Reshaping a nanobody against a halobacterial DUF59 protein

The starting design is a 121-residue nanobody, modelled against a DUF59 domain-containing protein from Halobacteria, or possibly one domain of it.

Target: MSLLGGSEPEFDPVDAFTPDHLPEPGPFVREHDVLAGARHATVHEHVTDAFEEHDVYDATFGYNLARLSLDPRHPDAGFRYAEAADNGSDDVVLRVEFTPTTAFCPQAEPLAVGALRALRSTSEITHDAVELRIAERADNADQINERLATLSADGP

Starting nanobody: QVQLVESGGGSVQAGGSLRLSCAASGYTSSIVAVAWFRQAPGKGDERVAVIGTKYGSTNYADSVKGRFTISQDNAKNTVYLQMNSLKPEDTALYYCASLSIDSYLFKFDNWGQGTQVTVSS

In silico complex, binder last:
Amino acid sequence: MSLLGGSEPEFDPVDAFTPDHLPEPGPFVREHDVLAGARHATVHEHVTDAFEEHDVYDATFGYNLARLSLDPRHPDAGFRYAEAADNGSDDVVLRVEFTPTTAFCPQAEPLAVGALRALRSTSEITHDAVELRIAERADNADQINERLATLSADGP
Amino acid sequence: QVQLVESGGGSVQAGGSLRLSCAASGYTSSIVAVAWFRQAPGKGDERVAVIGTKYGSTNYADSVKGRFTISQDNAKNTVYLQMNSLKPEDTALYYCASLSIDSYLFKFDNWGQGTQVTVSS
Repeated sequence: MSLLGGSEPEFDPVDAFTPDHLPEPGPFVREHDVLAGARHATVHEHVTDAFEEHDVYDATFGYNLARLSLDPRHPDAGFRYAEAADNGSDDVVLRVEFTPTTAFCPQAEPLAVGALRALRSTSEITHDAVELRIAERADNADQINERLATLSADGP
Repeated sequence: QVQLVESGGGSVQAGGSLRLSCAASGYTSSIVAVAWFRQAPGKGDERVAVIGTKYGSTNYADSVKGRFTISQDNAKNTVYLQMNSLKPEDTALYYCASLSIDSYLFKFDNWGQGTQVTVSS
């Protein structure tokens, strides 16, 4: 018989698109083709698979970042996605906006960097490029987003 | 409109040093990052180093880590690339590019013409 020290948090189903339980689209995504419904759920599954594969762990909440969007305690945190056309080509960029649970999170930068690296390493995301930014909720979003840009900004 | 002008290229023996400059003019307050790229004969472009202009975040290609240092002087609207311990494989056309605040695609949207660096054995 396994002894349990306590219960794990209850999480929503992975494939649900439930707007009341997702962050509002912020500036990284809202001016582009913001994914909803089945399109969101499909991309989100690939994103969360990448986070699990690369062990992107949120030490603040004690679980893999893949589970953030499913935590009913934080219905306005998580990820939003948009697709954007690359200038002058048929290339499509997946824009990923990460909304953390609070304005102050000391792990926000390493978590965002780790998330971006996971997304750029996976073969499941078939877009021509993927970019991640942290939402304005984070007090240091501007600094973190500069760091993310220096990791991923590309030539022509 | 942003304009970028590179200078400081030239010929140097292996093991030597050069410092490149990328002087920016125009709407320089719109610049959020500046990168150095290089194009060697018969090769594609390589992003060598990037600096964020507000907080000074940096990133380097593995091929230059520990040898090259990107820096900025915001009062002069200039970004530098200090290149130490130069090798013949560093021979390339070096050019800078800037990322404007208006660029939502993470593509550098202003480009310099380049300055030649030649490293002899």

Every structure and change in binding here is computed, not measured. Residues are numbered sequentially along each chain, not by an antibody scheme.

The nanobody's CDR2 loop lies against a target helix running through D142, E146 and T150. CDR3 reaches the target's strands around R95 and the loop at D86, while framework residues F37, R47 and W111 meet the end of the helix and the tail beyond it. Each candidate is made from the best design so far, the incumbent, and compared with it. Changes always name nanobody residues.

Problem: G56 in CDR2 hydrogen-bonds through its backbone to target E146. Is binding predicted to be lost with G56P?

Solution: Yes, it declines sharply, and no reliable pose emerges. Proline has no backbone NH to donate and restricts the loop's shape, either of which could undo the hold on E146. The starting design stays.

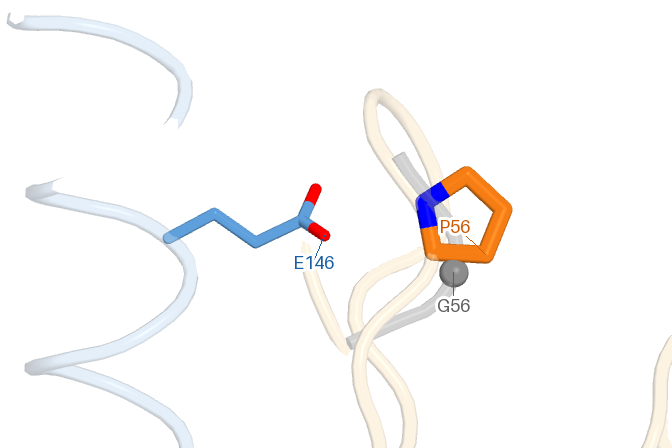
G56P overlaid on the earlier pose near target E146, with the old side chain gray, the new one orange and target residues blue. Dashes in these pictures mark polar contacts in a single prediction; the text counts only contacts that most of the models share.

Problem: G52 in CDR2 only grazes target E146 and T150. Would you keep G52S or drop it?

Solution: Drop it; predicted binding suffers badly, and the nanobody cannot be placed with confidence. Even serine may be too large this close to the helix, or the loop may need glycine's flexibility.

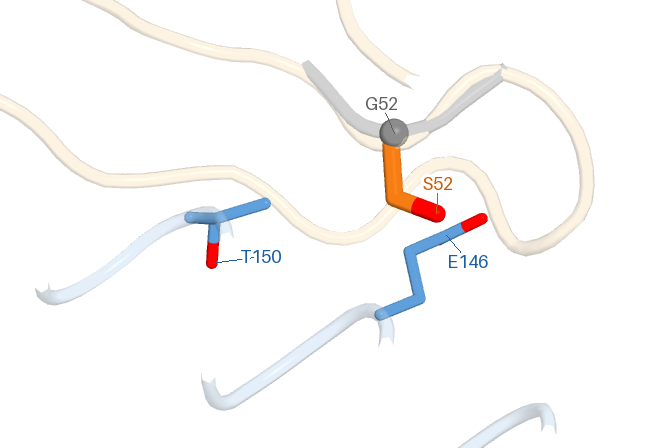
G52S overlaid on the earlier pose beside target E146 and T150.

Problem: F108 in CDR3 rests on target A153 and D154, with a backbone-to-backbone hydrogen bond to D154. Might F108Y be expected to bind more poorly?

Solution: No; it should bind better, and it becomes the incumbent. Tyrosine keeps the ring and adds a hydroxyl, but the contacts do not explain the gain. Y108 only brushes A153, while nanobody R47 loses its bond to the A153 backbone and W111 leaves target G155.

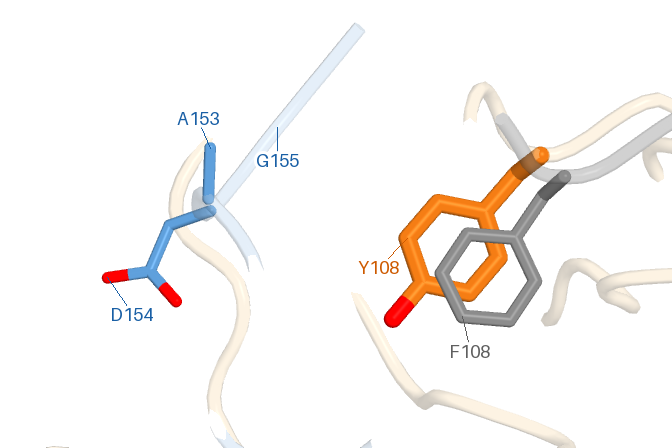
F108Y with target A153, D154 and G155.

Problem: S57 in CDR2 sits against target E146 and hydrogen-bonds to it through both backbone and hydroxyl. Is S57Q predicted to bind less well than the incumbent?

Solution: Yes, far less well, with no convincing pose, so it is discarded. Glutamine can also donate hydrogen bonds, but its longer reach probably cannot reproduce serine's close fit to the carboxylate.

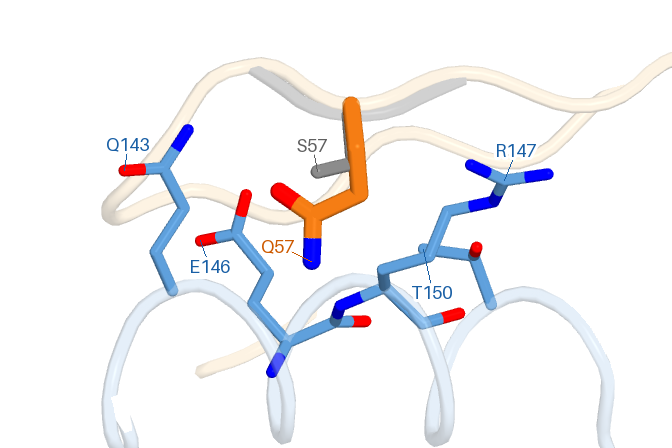
S57Q overlaid on the earlier pose near target Q143, E146, R147 and T150.

Problem: Y55 in CDR2 lies across target D142, Q143 and E146, and its backbone bonds to E146. What's the likely effect of Y55K?

Solution: Likely a large loss in binding, so Y55 stays. The model finds no dependable placement. A positive charge looks suited to this acidic patch, but apparently cannot replace a broad ring lying on the helix.

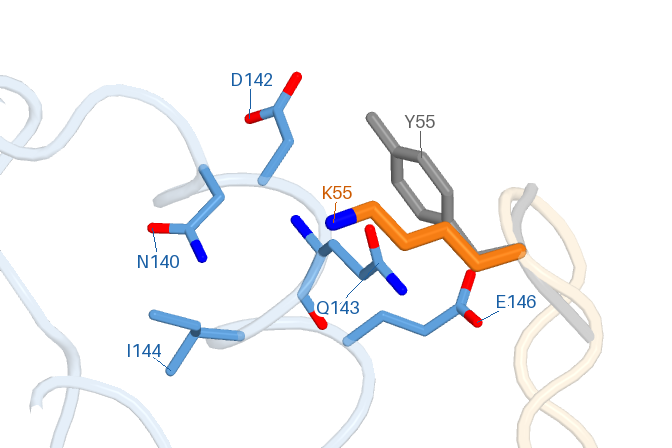
Y55K overlaid on the earlier pose near target D142, Q143 and E146.

Problem: A33 in CDR1 makes no steady contact, and N59 in CDR2 skims target T150 and L151. Is binding predicted to be lost with A33I+N59D?

Solution: No, it's gained, and both changes enter the incumbent. I33 now reaches target A149 and T150, D59 touches as lightly as the asparagine did, and nanobody R47 regains its bond to the A153 backbone. Isoleucine plausibly fills a gap against the helix, but neither change is tested alone, so the credit is shared.

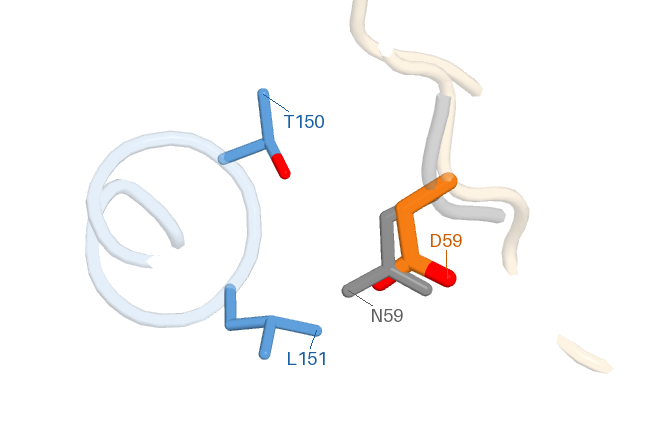
N59D with target T150 and L151.

Problem: K107 in CDR3 forms salt bridges with target D86 and D91. Would you keep K107N or drop it?

Solution: Drop it; computed binding falls steeply and the pose becomes uncertain. Asparagine is shorter and neutral, so it presumably offers these aspartates neither the reach nor the charge of lysine.

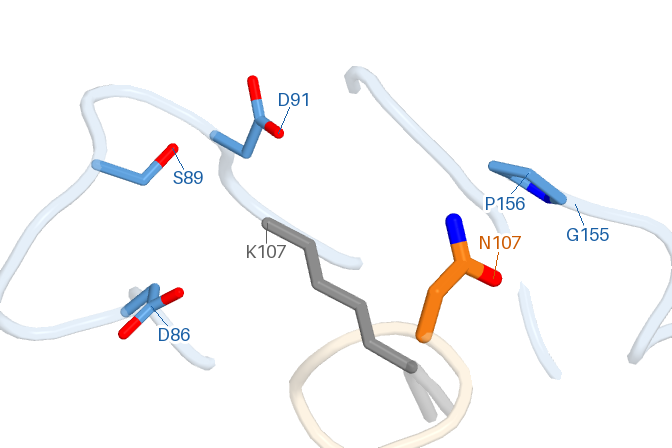
K107N overlaid on the earlier pose near target D86, S89 and D91.

Problem: In CDR2, T53 lightly touches target E146, while Y55 covers D142, Q143 and E146. Might T53V+Y55F be expected to bind more poorly?

Solution: Yes, much poorer binding is expected, and the pair is rejected with no trustworthy pose. Each change roughly preserves shape but removes a hydroxyl. Polar groups may matter beside this acidic surface or within the loop, though the loss cannot be assigned to either position.

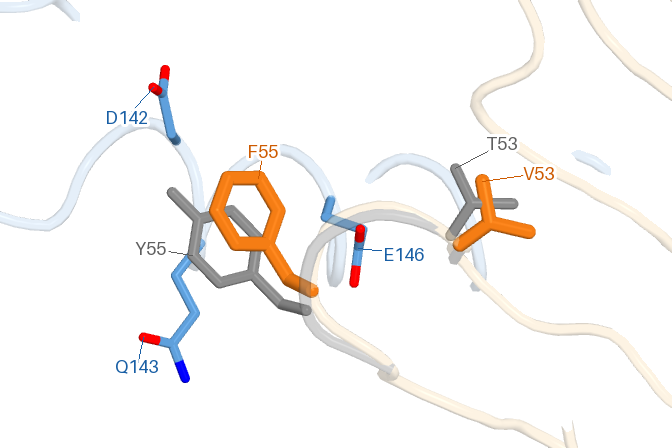
T53V+Y55F overlaid on the earlier pose near target D142, Q143 and E146.

Problem: In CDR3, F106 nestles against target F28, V93, R95 and E131. In the current incumbent, Y108 rests on target A153 and G155 and hydrogen-bonds to the A153 backbone. Is F106V+Y108I predicted to bind less well?

Solution: Yes, far less well, and it fails to dock convincingly. Both rings stay in the incumbent. The smaller, branched replacements probably cover less surface, and isoleucine has no hydroxyl to offer, but their separate effects are unknown.

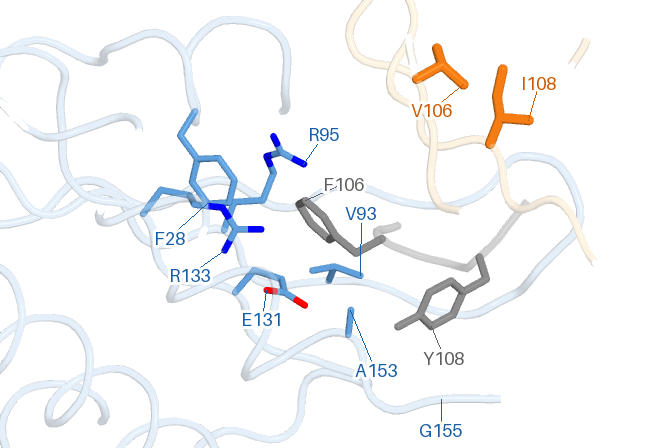
F106V+Y108I overlaid on the earlier pose near target F28, V93, R95, A153 and G155.

Problem: I33 in CDR1 leans on target A149 and T150. What's the likely effect of I33F?

Solution: Likely a major loss in binding, with no settled pose, so I33 remains. The space against the helix seems to accommodate alanine or isoleucine but not a rigid ring.

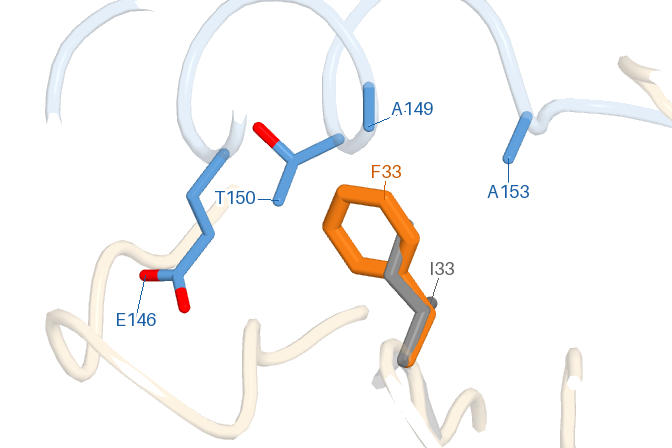
I33F overlaid on the earlier pose near target E146, A149, T150 and A153.

Problem: L105 in CDR3 fits against target A84, A85, D86 and V93. Is binding predicted to be lost with L105F?

Solution: Yes, it declines heavily, and the candidate is set aside without a credible pose. Phenylalanine is also hydrophobic, but its wider, flatter shape may fit this patch poorly.

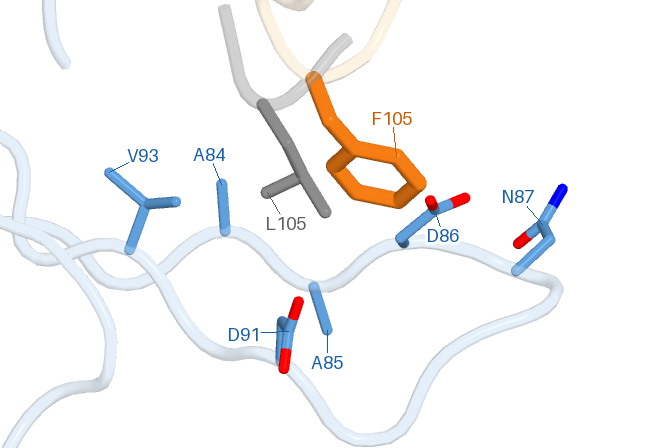
L105F overlaid on the earlier pose near target A84, A85, D86 and V93.

Problem: L105 still occupies the patch formed by target A84, A85, D86 and V93. Would you keep L105A or drop it?

Solution: Drop it; predicted binding suffers, though less severely than with phenylalanine. A105 merely grazes target N87. Nanobody K107 also loses its salt bridge to D91, and Y108 its bond to A153, suggesting that leucine helps position the rest of CDR3.

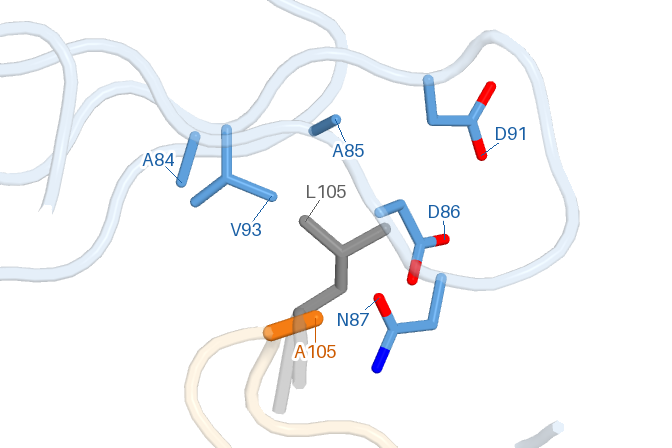
L105A with target A84, A85, D86, N87 and V93.

Problem: Y104 in CDR3 now contacts target H32, A85 and D86 and hydrogen-bonds to the A85 backbone. Might Y104S be expected to bind more poorly?

Solution: No; it should bind better, and it takes over as incumbent. S104 gives up the ring's contacts and bonds through its backbone to target R95, as Y104 did in the starting design. Nanobody K107 loses its salt bridge to D86. A small residue may let the loop settle against the strand, although the contacts alone do not account for the gain.

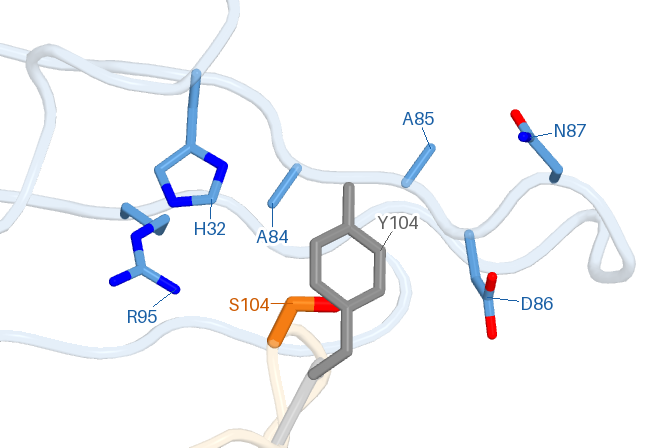
Y104S with target H32, A85, D86 and R95.

Problem: I33 in CDR1 now touches target A149, and Y55 in CDR2 still spans D142, Q143 and E146. Is I33R+Y55R predicted to bind less well than the incumbent?

Solution: Yes, far less well; no clear pose forms and neither change is kept. Arginine may be too long and polar beside A149, and its effect at 55 could echo that of lysine. Either or both could be responsible.

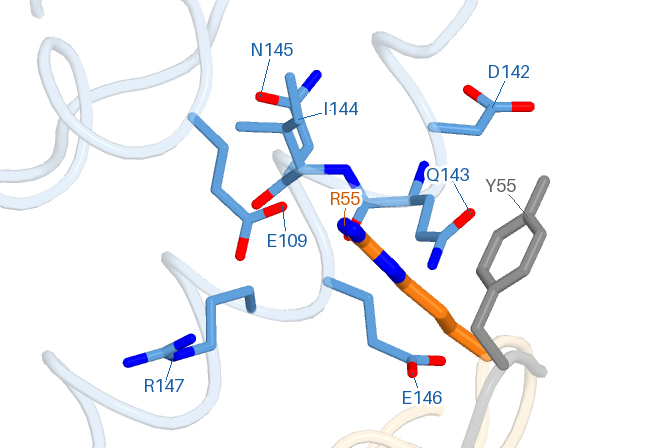
Y55R overlaid on the earlier pose near target D142, Q143, E146 and R147.

Problem: S57 in CDR2 bonds to target E146 through backbone and hydroxyl, and L105 in CDR3 covers A84, A85, D86 and V93. What's the likely effect of S57L+L105P?

Solution: Likely a large loss in binding, so the incumbent stands. L57 keeps the backbone bond and lies against E146 and R147, but has no hydroxyl. P105 retains only V93, and neighbouring S104 loses its bond to target R95. Both loops give something up, so both may contribute.

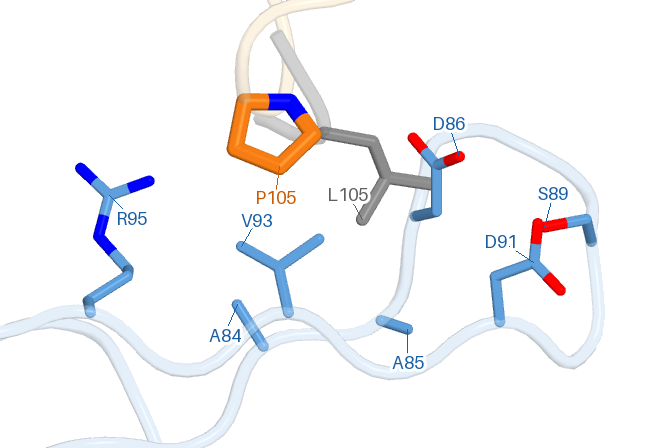
L105P with target A84, A85, D86, V93 and R95.

Problem: F106 in CDR3 sits among target F28, V93, R95 and E131. Is binding predicted to be lost with F106K?

Solution: Yes, it declines, and F106 stays. K106 leaves that site and just brushes target D154 and G155, while nanobody L105 loses touch with A85. Although E131 offers an opposite charge, the site seems to prefer a ring against its nonpolar surfaces, and R95 may repel lysine.

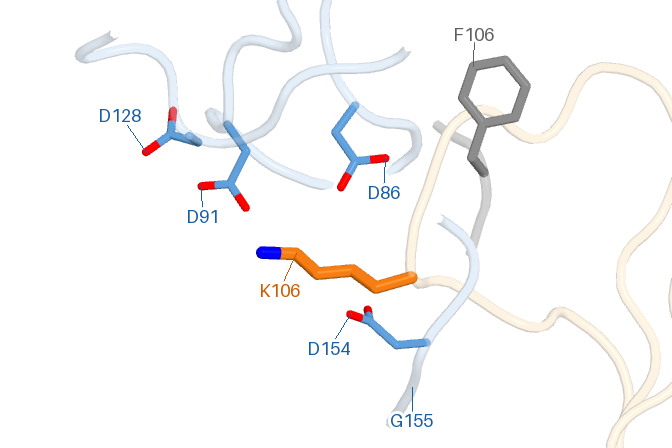
F106K near target D86, D91, D154 and G155, with the earlier nanobody overlaid on the new pose.

Problem: S57 in CDR2 grips target E146, and L105 in CDR3 rests on A84, A85, D86 and V93. Would you keep S57F+L105F or drop it?

Solution: Drop it; predicted binding suffers greatly. F57 lies against target Q143, E146 and R147 but loses serine's hydrogen bonds. F105 shifts to A85, D86 and N87, leaving A84 and V93, while nanobody K107 regains its salt bridge to D86. These contacts apparently cannot repay the losses, though the two changes cannot be weighed separately here.

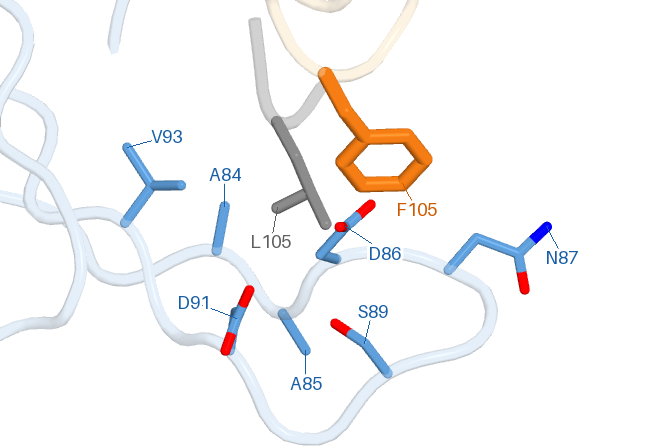
L105F with target A84, A85, D86, N87 and V93.

The best design overall carries A33I+N59D+Y104S+F108Y. It is predicted to bind far better than the start, with moderate confidence in the modelled interface.

Final nanobody: QVQLVESGGGSVQAGGSLRLSCAASGYTSSIVIVAWFRQAPGKGDERVAVIGTKYGSTDYADSVKGRFTISQDNAKNTVYLQMNSLKPEDTALYYCASLSIDSSLFKYDNWGQGTQVTVSS

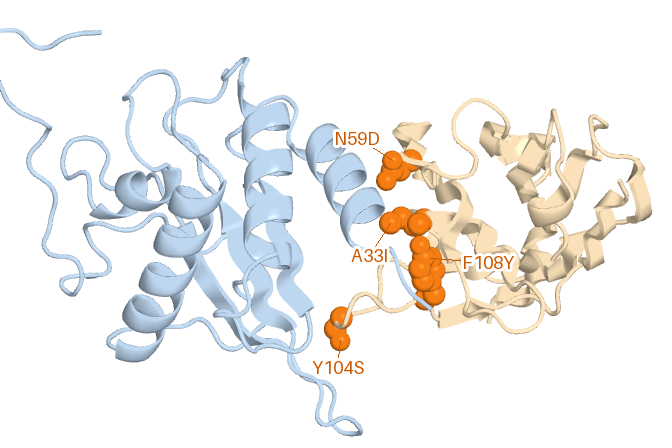
The final complex, with the target pale blue, the nanobody pale orange and side chains that differ from the start shown as orange spheres.

Along the target's helix, the predictions favor leaving CDR2's hold on E146 intact: glycines at 52 and 56, tyrosine at 55 and serine at 57, with K54 paired to target D142. Isoleucine at 33 beside target A149, introduced together with aspartate at 59, is also favored.

In CDR3, they favor a small serine at 104, leucine at 105 against target A84 and V93, phenylalanine at 106 against F28, V93 and R95, and lysine at 107 near D91. Tyrosine at 108 meets the target's tail, alongside framework F37, D45, R47 and W111, none of which was varied.

The predictions argue against proline at 56, larger residues at 52 or 57, a ring at 33, shrinking or enlarging L105, and removing the charge at 107. Above all, this acidic target does not appear to reward positive charge bought at the expense of the rings at 55 and 106.